Side-chain replacements in a nanobody against a Paenibacillaceae O-methyltransferase

The target is an O-methyltransferase from Paenibacillaceae, or possibly one domain of it. The site combines a helical face with an adjacent stretch of strand and loop.

Target sequence: MNPIPNPHPMPLSRQLDLVFREIRDELSAVSSGTLFIHIRNNTIGKFGIRHLPIIPKNGKIIPDSSPGLSQRHQDAFRLMVIEALKHRRGWTHGEIQIDFRLKQNVLHASIVFESNYNLANLLHTGKT

Starting nanobody: EVQLQESGGGLVQAGGSLRLSCAASGRTSDIATMGWFRQAPGKEREFVAEIIFRFDKTYYADSVKGRFTISRDNAKNTVYLQMNSLKPEDTAVYYCAARGISPFEYQYWGQGTQVTVSS

Structure prediction before any mutation:
């Protein structure tokens, strides 16, 4: 008989550490964008960076030469997201979207929460 | 409000050491990060070092890496800057600074303490 494993996943704040480690190089190459983090059953699933649109000018695409987020910027960003998780209100499924912009070595960010519900789950749990 | 008070500045010979202290008082629960900046006459204020409290993580300007160490005394809401192998170009007014979580910019500043490194 196999022992029953501990059912507790690591806390979301520790899961965010893994997220920021994975996207470290990508964040260091961009100065703005949207970090999205999908949460299912209090576990982070899909995550990534939504990049700004590329708009050609005069028939050319000009590369962005702006410096990206340093490790110092990324740690401040991670701290902000960890603290924002304290404002999540009881939902277990949803998304966090963080628009960020580095301007004059100052990181600006805004955070949006989206909670999700699945009617099919309600119908299954409501069966007698 | 948060108030910051620096101490420990002075005159020191090149190659010497000095330890700055910064004590925070007031609404210290609002502080998430503390750091040190410096300003030489006629120059813009520049970043020296910082410590992020939650992660116990430190960052340094390239010009001071390996010579300066920032540390924190959690019990006293105090940060320190240990400055070793001082050079004449380290001469400046050193400012303690603090910030919260939401803005990245430092919002609270001390009055500054003079550090002078003589040859």
């Amino acid at each position: 008989m196999n022992p029953i494993p501990n059912p507790h996943p690591m806390p979301l704040s520790r899961q965010l550490d893994l997220v920021f480690r994975e996207i470290r190089d990508e964040l260091s190459a961009v100065s703005s964008g949207t970090l999205f983090i999908h949460i299912r059953n209090n576990t982070i699933g899909k995550f990534g960076i939504r990049h700004l649109p590329i708009i050609p000018k005069n028939g050319k695409i000009i590369p962005d030469s702006s410096p990206g987020l340093s490790q110092r910027h990324q740690d401040a960003f991670r701290l902000m997201v960890i603290e924002a998780l304290k404002h999540r209100r009881g939902w277990t499924h949803g998304e966090i979207q963080i628009d960020f912009r580095l301007k004059q070595n100052v990181l600006h960010a805004s955070i949006v929460f989206e909670s999700n519900y699945n009617l099919a789950n309600l119908l299954h749990t409501g069966k007698t | 409000e948060v108030q910051l008070q620096e101490s420990g500045g002075g005159l020191v010979q090149a190659g010497g050491s000095l330890r700055l202290s910064c004590a925070a008082s007031g609404r210290t629960s609002d502080i998430a990060t503390m750091g040190w900046f410096r300003q030489a006459p006629g120059k813009e204020r520049e970043f020296v070092a910082e410590i992020i409290f939650r992660f116990d993580k430190t960052y340094y300007a390239d010009s001071v890496k390996g010579r300066f160490t920032i540390s924190r005394d959690n019990a006293k809401n105090t940060v320190y800057l240990q400055m070793n192998s001082l050079k004449p170009e380290d001469t400046a007014v050193y400012y303690c600074a603090a910030r919260g979580i939401s803005p990245f910019e430092y919002q609270y500043w001390g009055q500054g303490t003079q550090v002078t490194v003589s040859s």

Numbering runs sequentially along each chain, with no antibody scheme. All structures and binding outcomes here are computed, not measured. Initially, the binder's CDR2 lies along the target helix from Gln71 to Lys86, while CDR3 reaches target Leu79, Met80, Val106 and Leu107.

Once the p.Phe104Asp variant is adopted, the binder is predicted to hold the target more tightly. In CDR3, Phe104 rests on target Ala76 and Leu107, whereas Asp104 forms a backbone-to-backbone hydrogen bond with Leu107. Binder Pro103 moves onto target Ala76, Met80 and Leu107 as Ile101 leaves Leu79 and Met80. Removing the ring may let the loop settle against the strand. This variant becomes the running best.

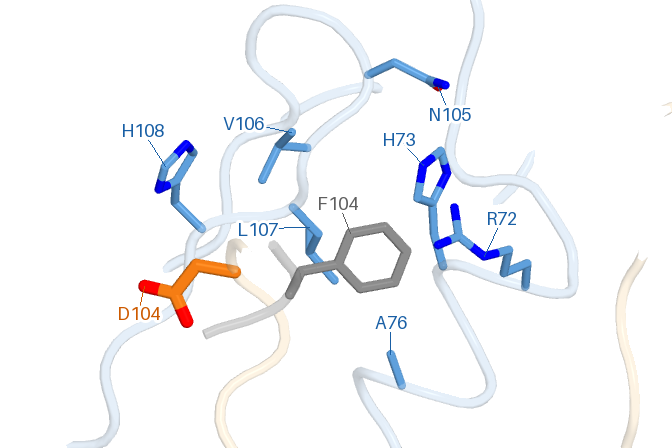
The p.Phe104Asp site near target Ala76, Leu107 and His108, with the old side chain gray, the new one orange and target residues blue. These views use one predicted model apiece and draw its polar contacts as dashes; the text follows the consensus of the predictions, so the two can differ.

Given p.Ile101Glu and p.Pro103Tyr together, predicted binding drops sharply, and no reliable pose emerges. The first replacement puts an acid where CDR3 meets target Glu83, and the second puts a large ring where proline fits against Ala76, Met80 and Leu107. Charge repulsion and crowding are both plausible causes.

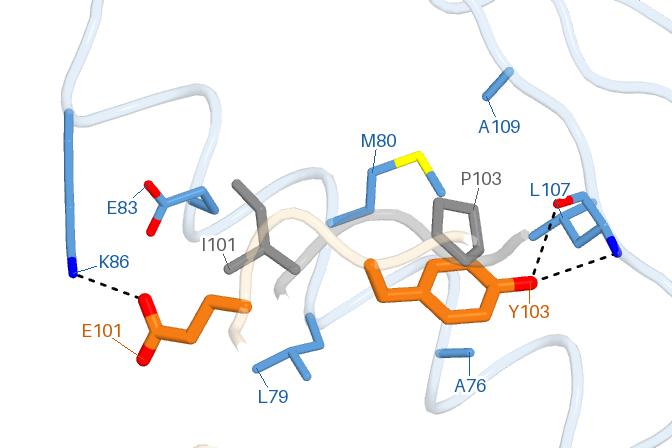
The p.Ile101Glu and p.Pro103Tyr sites with target Met80, Glu83 and Leu107.

The variant with p.Thr33Val and p.Pro103Ile is a weaker predicted binder than the running best. In CDR1, Val33 loses threonine's marginal contact with target Leu79. Ile103 only grazes target Ala76, giving up proline's packing on Met80 and Leu107.

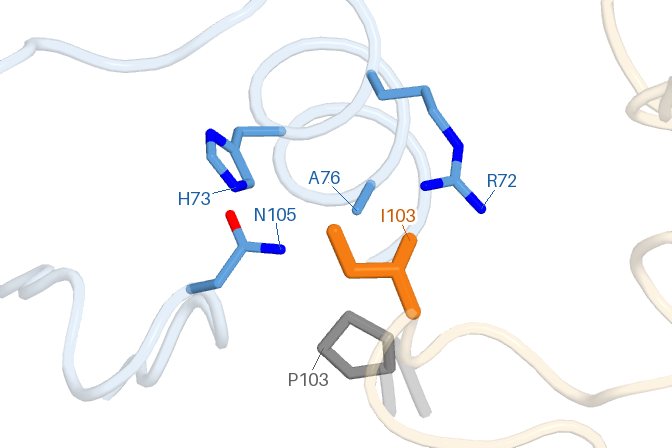
The p.Pro103Ile site near target Arg72 and Ala76, with the old binder laid onto the new pose.

With p.Thr33Val alone, the modelled bond with the target is about as strong as in the running best, which is retained. Valine, like the similarly sized threonine, just brushes target Leu79. This points to the loss of Pro103 as the likelier cause of the preceding decline.

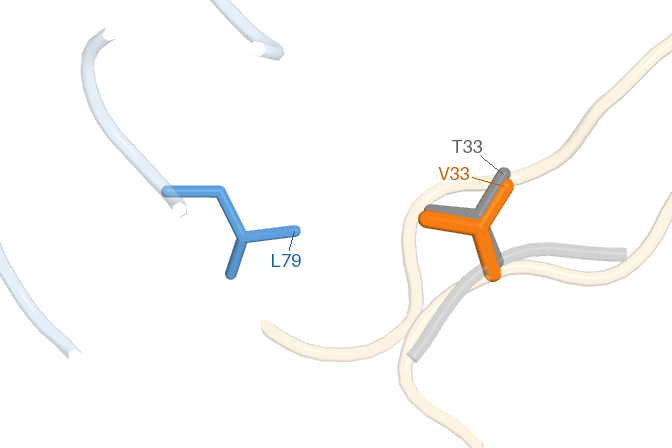
The p.Thr33Val site beside target Leu79.

In silico, p.Thr33Ile should lower affinity for the target. The longer side chain does pack against target Leu79, but binder Tyr59 loses its hydrogen bond to the Gln71 backbone and Pro103 leaves Ala76. Extra bulk here may shift the neighboring loops.

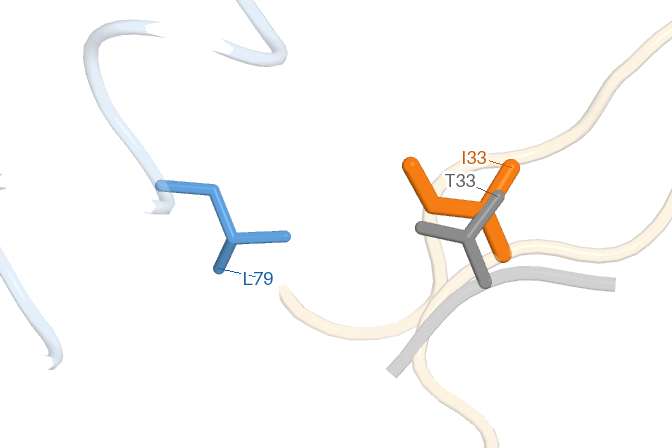
The p.Thr33Ile site beside target Leu79.

Once p.Ile52His is introduced, the binder is expected to bind far more loosely. Ile52 in CDR2 sits against target Asp75, and the histidine variant cannot be placed with confidence. A broader, polar ring may fit poorly so close to the helix.

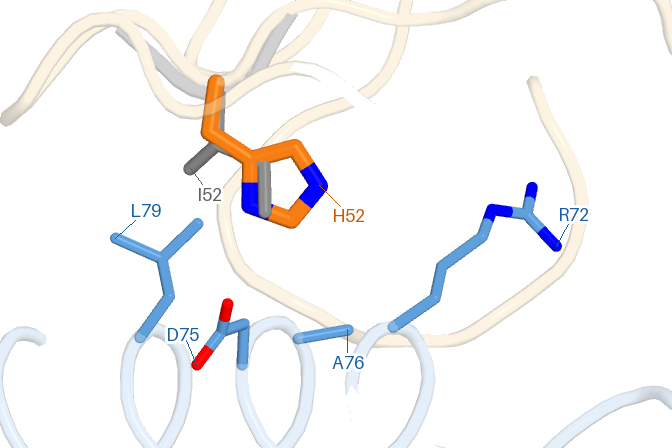
The p.Ile52His variant laid onto the earlier pose, with target Arg72, Asp75, Ala76 and Leu79.

Predicted binding, given p.Asp104Asn and p.Tyr106Phe, drops. Asn104 keeps the backbone hydrogen bond with target Leu107, while binder Phe106 loses tyrosine's faint contact with target Arg72. Binder Tyr59 also releases the Gln71 backbone. The lost negative charge may matter, but this step does not separate the two replacements.

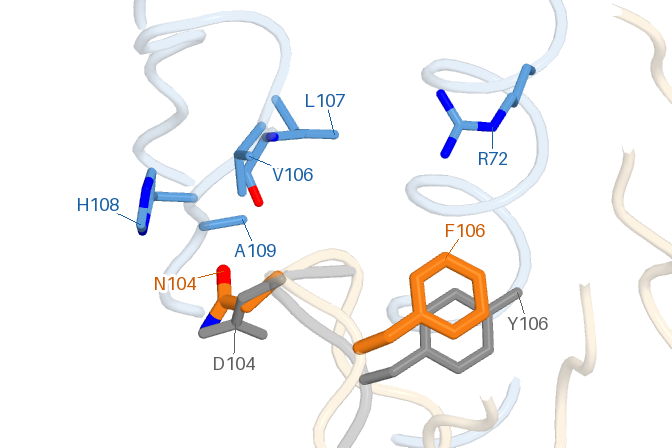
The p.Asp104Asn and p.Tyr106Phe sites with target Arg72, Leu107 and His108.

The p.Phe55Leu variant is predicted to be a much weaker binder than the running best, and it has no dependable pose. The CDR2 phenylalanine covers target Arg78, Leu79 and Ile82. Leucine is also hydrophobic but probably too small to span this patch.

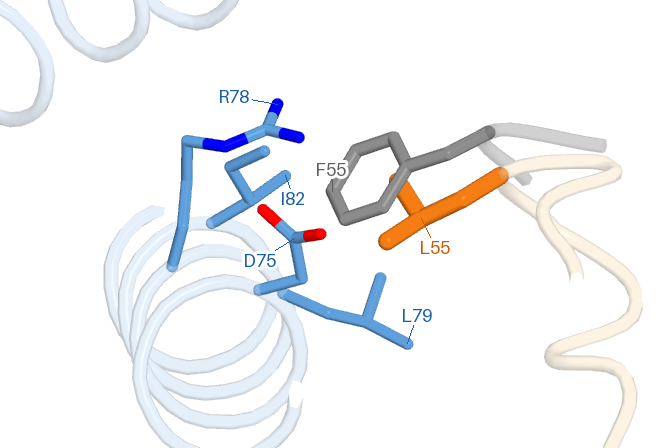
The p.Phe55Leu site with target Arg78, Leu79 and Ile82.

In the p.Phe55Tyr variant, the computed bond with the target is far weaker than in the running best. The ring is preserved, yet the pose is again uncertain. The patch around target Leu79 and Ile82 appears to need both the ring and a nonpolar tip.

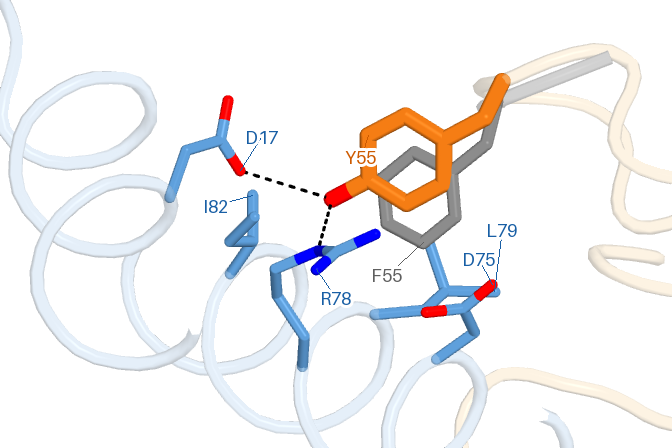
The p.Phe55Tyr site with target Asp17, Arg78, Leu79 and Ile82.

In silico, p.Tyr59Phe with p.Ile101Glu should greatly lower affinity, and no convincing complex forms. Tyr59 in CDR2 hydrogen-bonds to target Asp75 and the Gln71 backbone, and phenylalanine lacks its hydroxyl. Binder Glu101 again brings an acid toward target Glu83. Either change could be responsible.

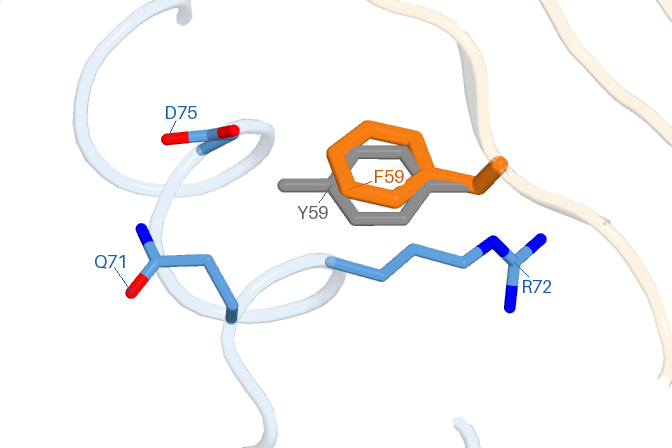
The p.Tyr59Phe site with target Gln71, Arg72 and Asp75, with the variant laid onto the earlier pose.

Once p.Arg99Phe and p.Tyr106Asp are adopted, the binder is predicted to bind more tightly. In CDR3, Arg99 lies near the like-charged target Arg72, whereas Phe99 packs on target Val106. Binder Asp106 makes no lasting contact. Binder Ile52 gains target Ala76 and Ile101 regains Leu79 and Met80, although Tyr59 leaves Gln71 and Arg54 leaves Ile82. Less repulsion and better packing may explain the gain, but neither replacement can be credited alone. Both enter the running best.

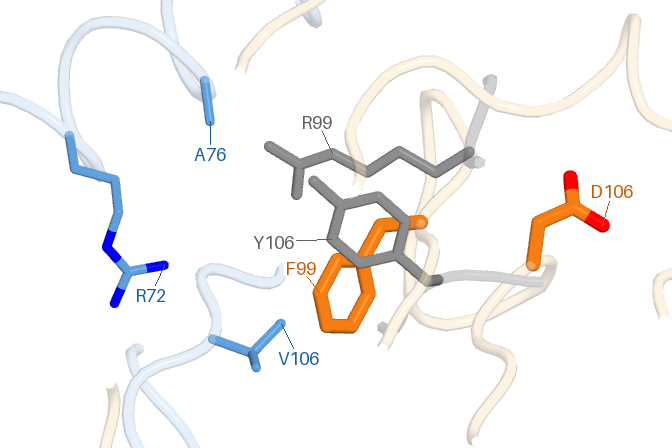
The p.Arg99Phe and p.Tyr106Asp sites with target Arg72, Ala76 and Val106.

Given p.Ile52Phe, predicted binding drops steeply. The ring adds target Arg72 and Leu79 to isoleucine's contacts with Asp75 and Ala76. However, binder Phe55 loses Asp75 and Arg78, and Ile101 loses Leu79. As with histidine, a ring here seems too bulky, even though it touches more of the target.

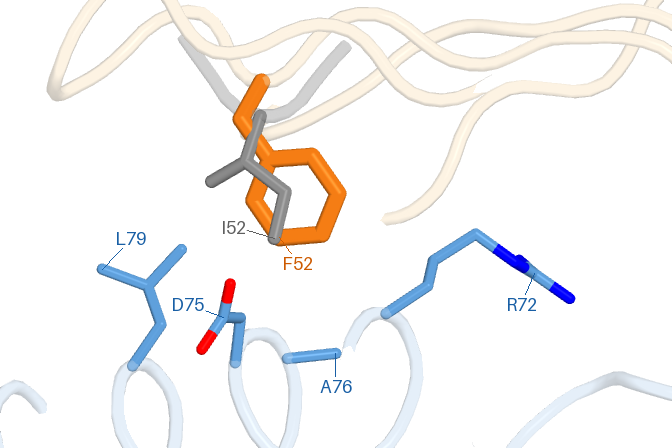
The p.Ile52Phe site with target Arg72, Asp75, Ala76 and Leu79.

The p.Phe99Asn variant is a far weaker predicted binder than the running best. Asparagine scarcely reaches target Val106, where phenylalanine packs. Binder Ile101 also loses target Met80, Pro103 loses Val106, and Asp104 loses a hydrogen bond to His108. A small polar residue apparently cannot keep CDR3 in place.

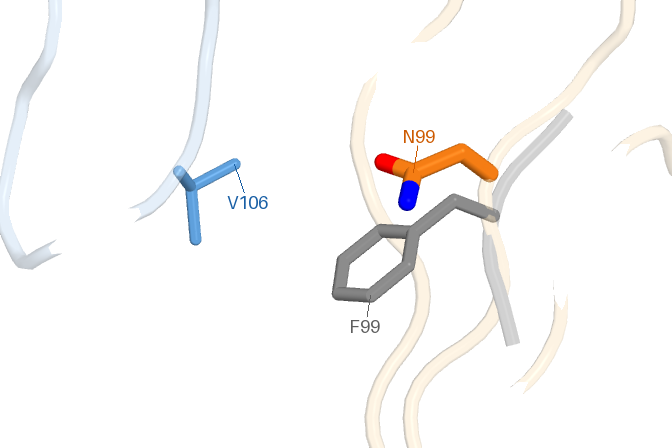
The p.Phe99Asn site beside target Val106.

With p.Tyr59Trp and p.Phe99Tyr, the modelled bond is much weaker than in the running best, and the pose is unresolved. Tryptophan enlarges the ring lying on target Arg72 and Asp75 and removes the hydroxyl that can bond to Asp75. Tyr99 adds a polar group to the ring that meets target Val106.

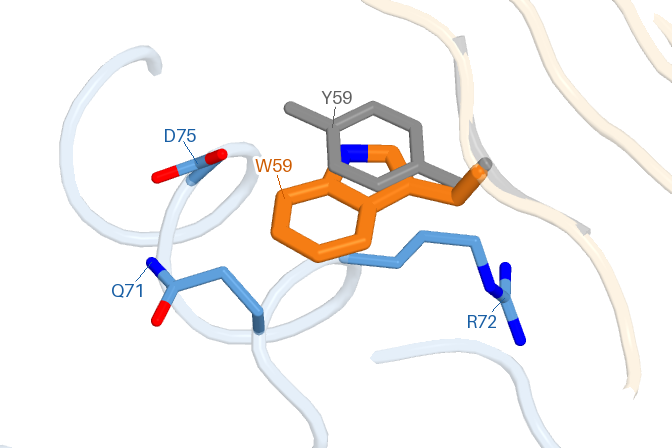
The p.Tyr59Trp site with target Gln71, Arg72 and Asp75, with the variant laid onto the earlier pose.

In silico, p.Phe99Tyr alone should lower affinity. The ring still lies on target Val106, but binder Pro103 loses Met80 and Val106, and Glu50 no longer packs on Arg72. Position 99 thus seems to prefer a wholly nonpolar ring. The loss is smaller than in the preceding step, suggesting that Trp59 carries its own cost.

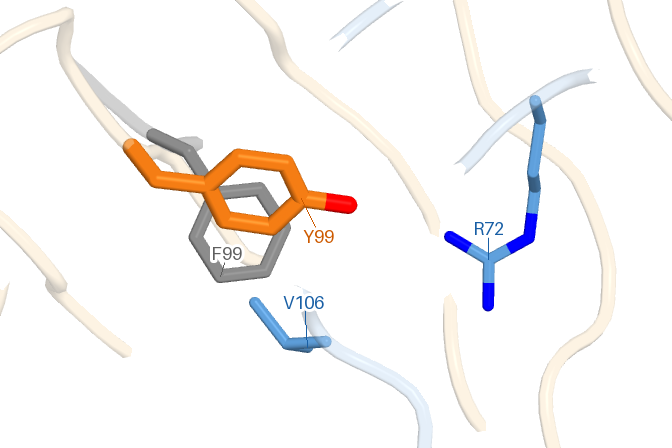
The p.Phe99Tyr site with target Arg72 and Val106.

Once p.Ser102Phe is adopted, the binder is expected to bind more tightly. In CDR3, Ser102 only skims target Ala109, whereas phenylalanine packs against Met80, Glu83 and Ile111. It appears to fill a largely hydrophobic space between helix and strand, outweighing binder Pro103's lost contact with Met80. This replacement is kept.

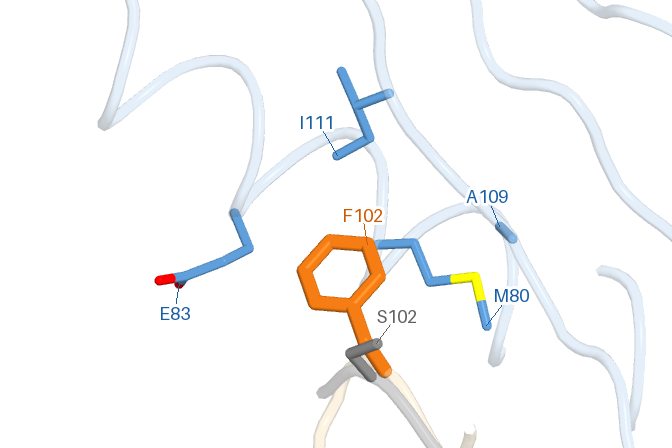
The p.Ser102Phe site with target Met80, Glu83, Ala109 and Ile111.

The best design overall carries p.Arg99Phe, p.Ser102Phe, p.Phe104Asp and p.Tyr106Asp, all in CDR3. It is predicted to bind far better than the starting nanobody, with moderate confidence in the modelled interface.

Final nanobody: EVQLQESGGGLVQAGGSLRLSCAASGRTSDIATMGWFRQAPGKEREFVAEIIFRFDKTYYADSVKGRFTISRDNAKNTVYLQMNSLKPEDTAVYYCAAFGIFPDEDQYWGQGTQVTVSS

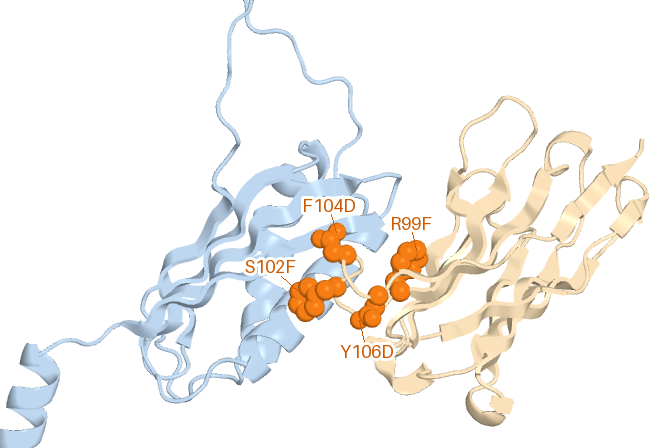
The final complex, with the target pale blue, the binder pale orange and the side chains that differ from the start as orange spheres.

Along the target helix, the predictions favor keeping CDR2 intact: compact Ile52 against Asp75 and Ala76, Phe55 across Arg78, Leu79 and Ile82, and Tyr59 hydrogen-bonded to Asp75. Binder Glu50 and Lys57, neither of them varied, form salt bridges with target Arg72 and Asp75, respectively. In CDR3, the predictions favor nonpolar side chains, with Phe99 and Pro103 on target Val106, Ile101 on Leu79 and Met80, and Phe102 between Met80 and Ile111. An acid suits binder position 104, which in the final model pairs with target Arg101 and hydrogen-bonds to His108.

The predictions disfavor rings at binder position 52, extra bulk at 33, a smaller side chain at 55, and polar groups at 55 or 99. Replacing Tyr59 or Pro103, or placing an acid at 101, also looks unfavorable, although those changes were tested only in combinations.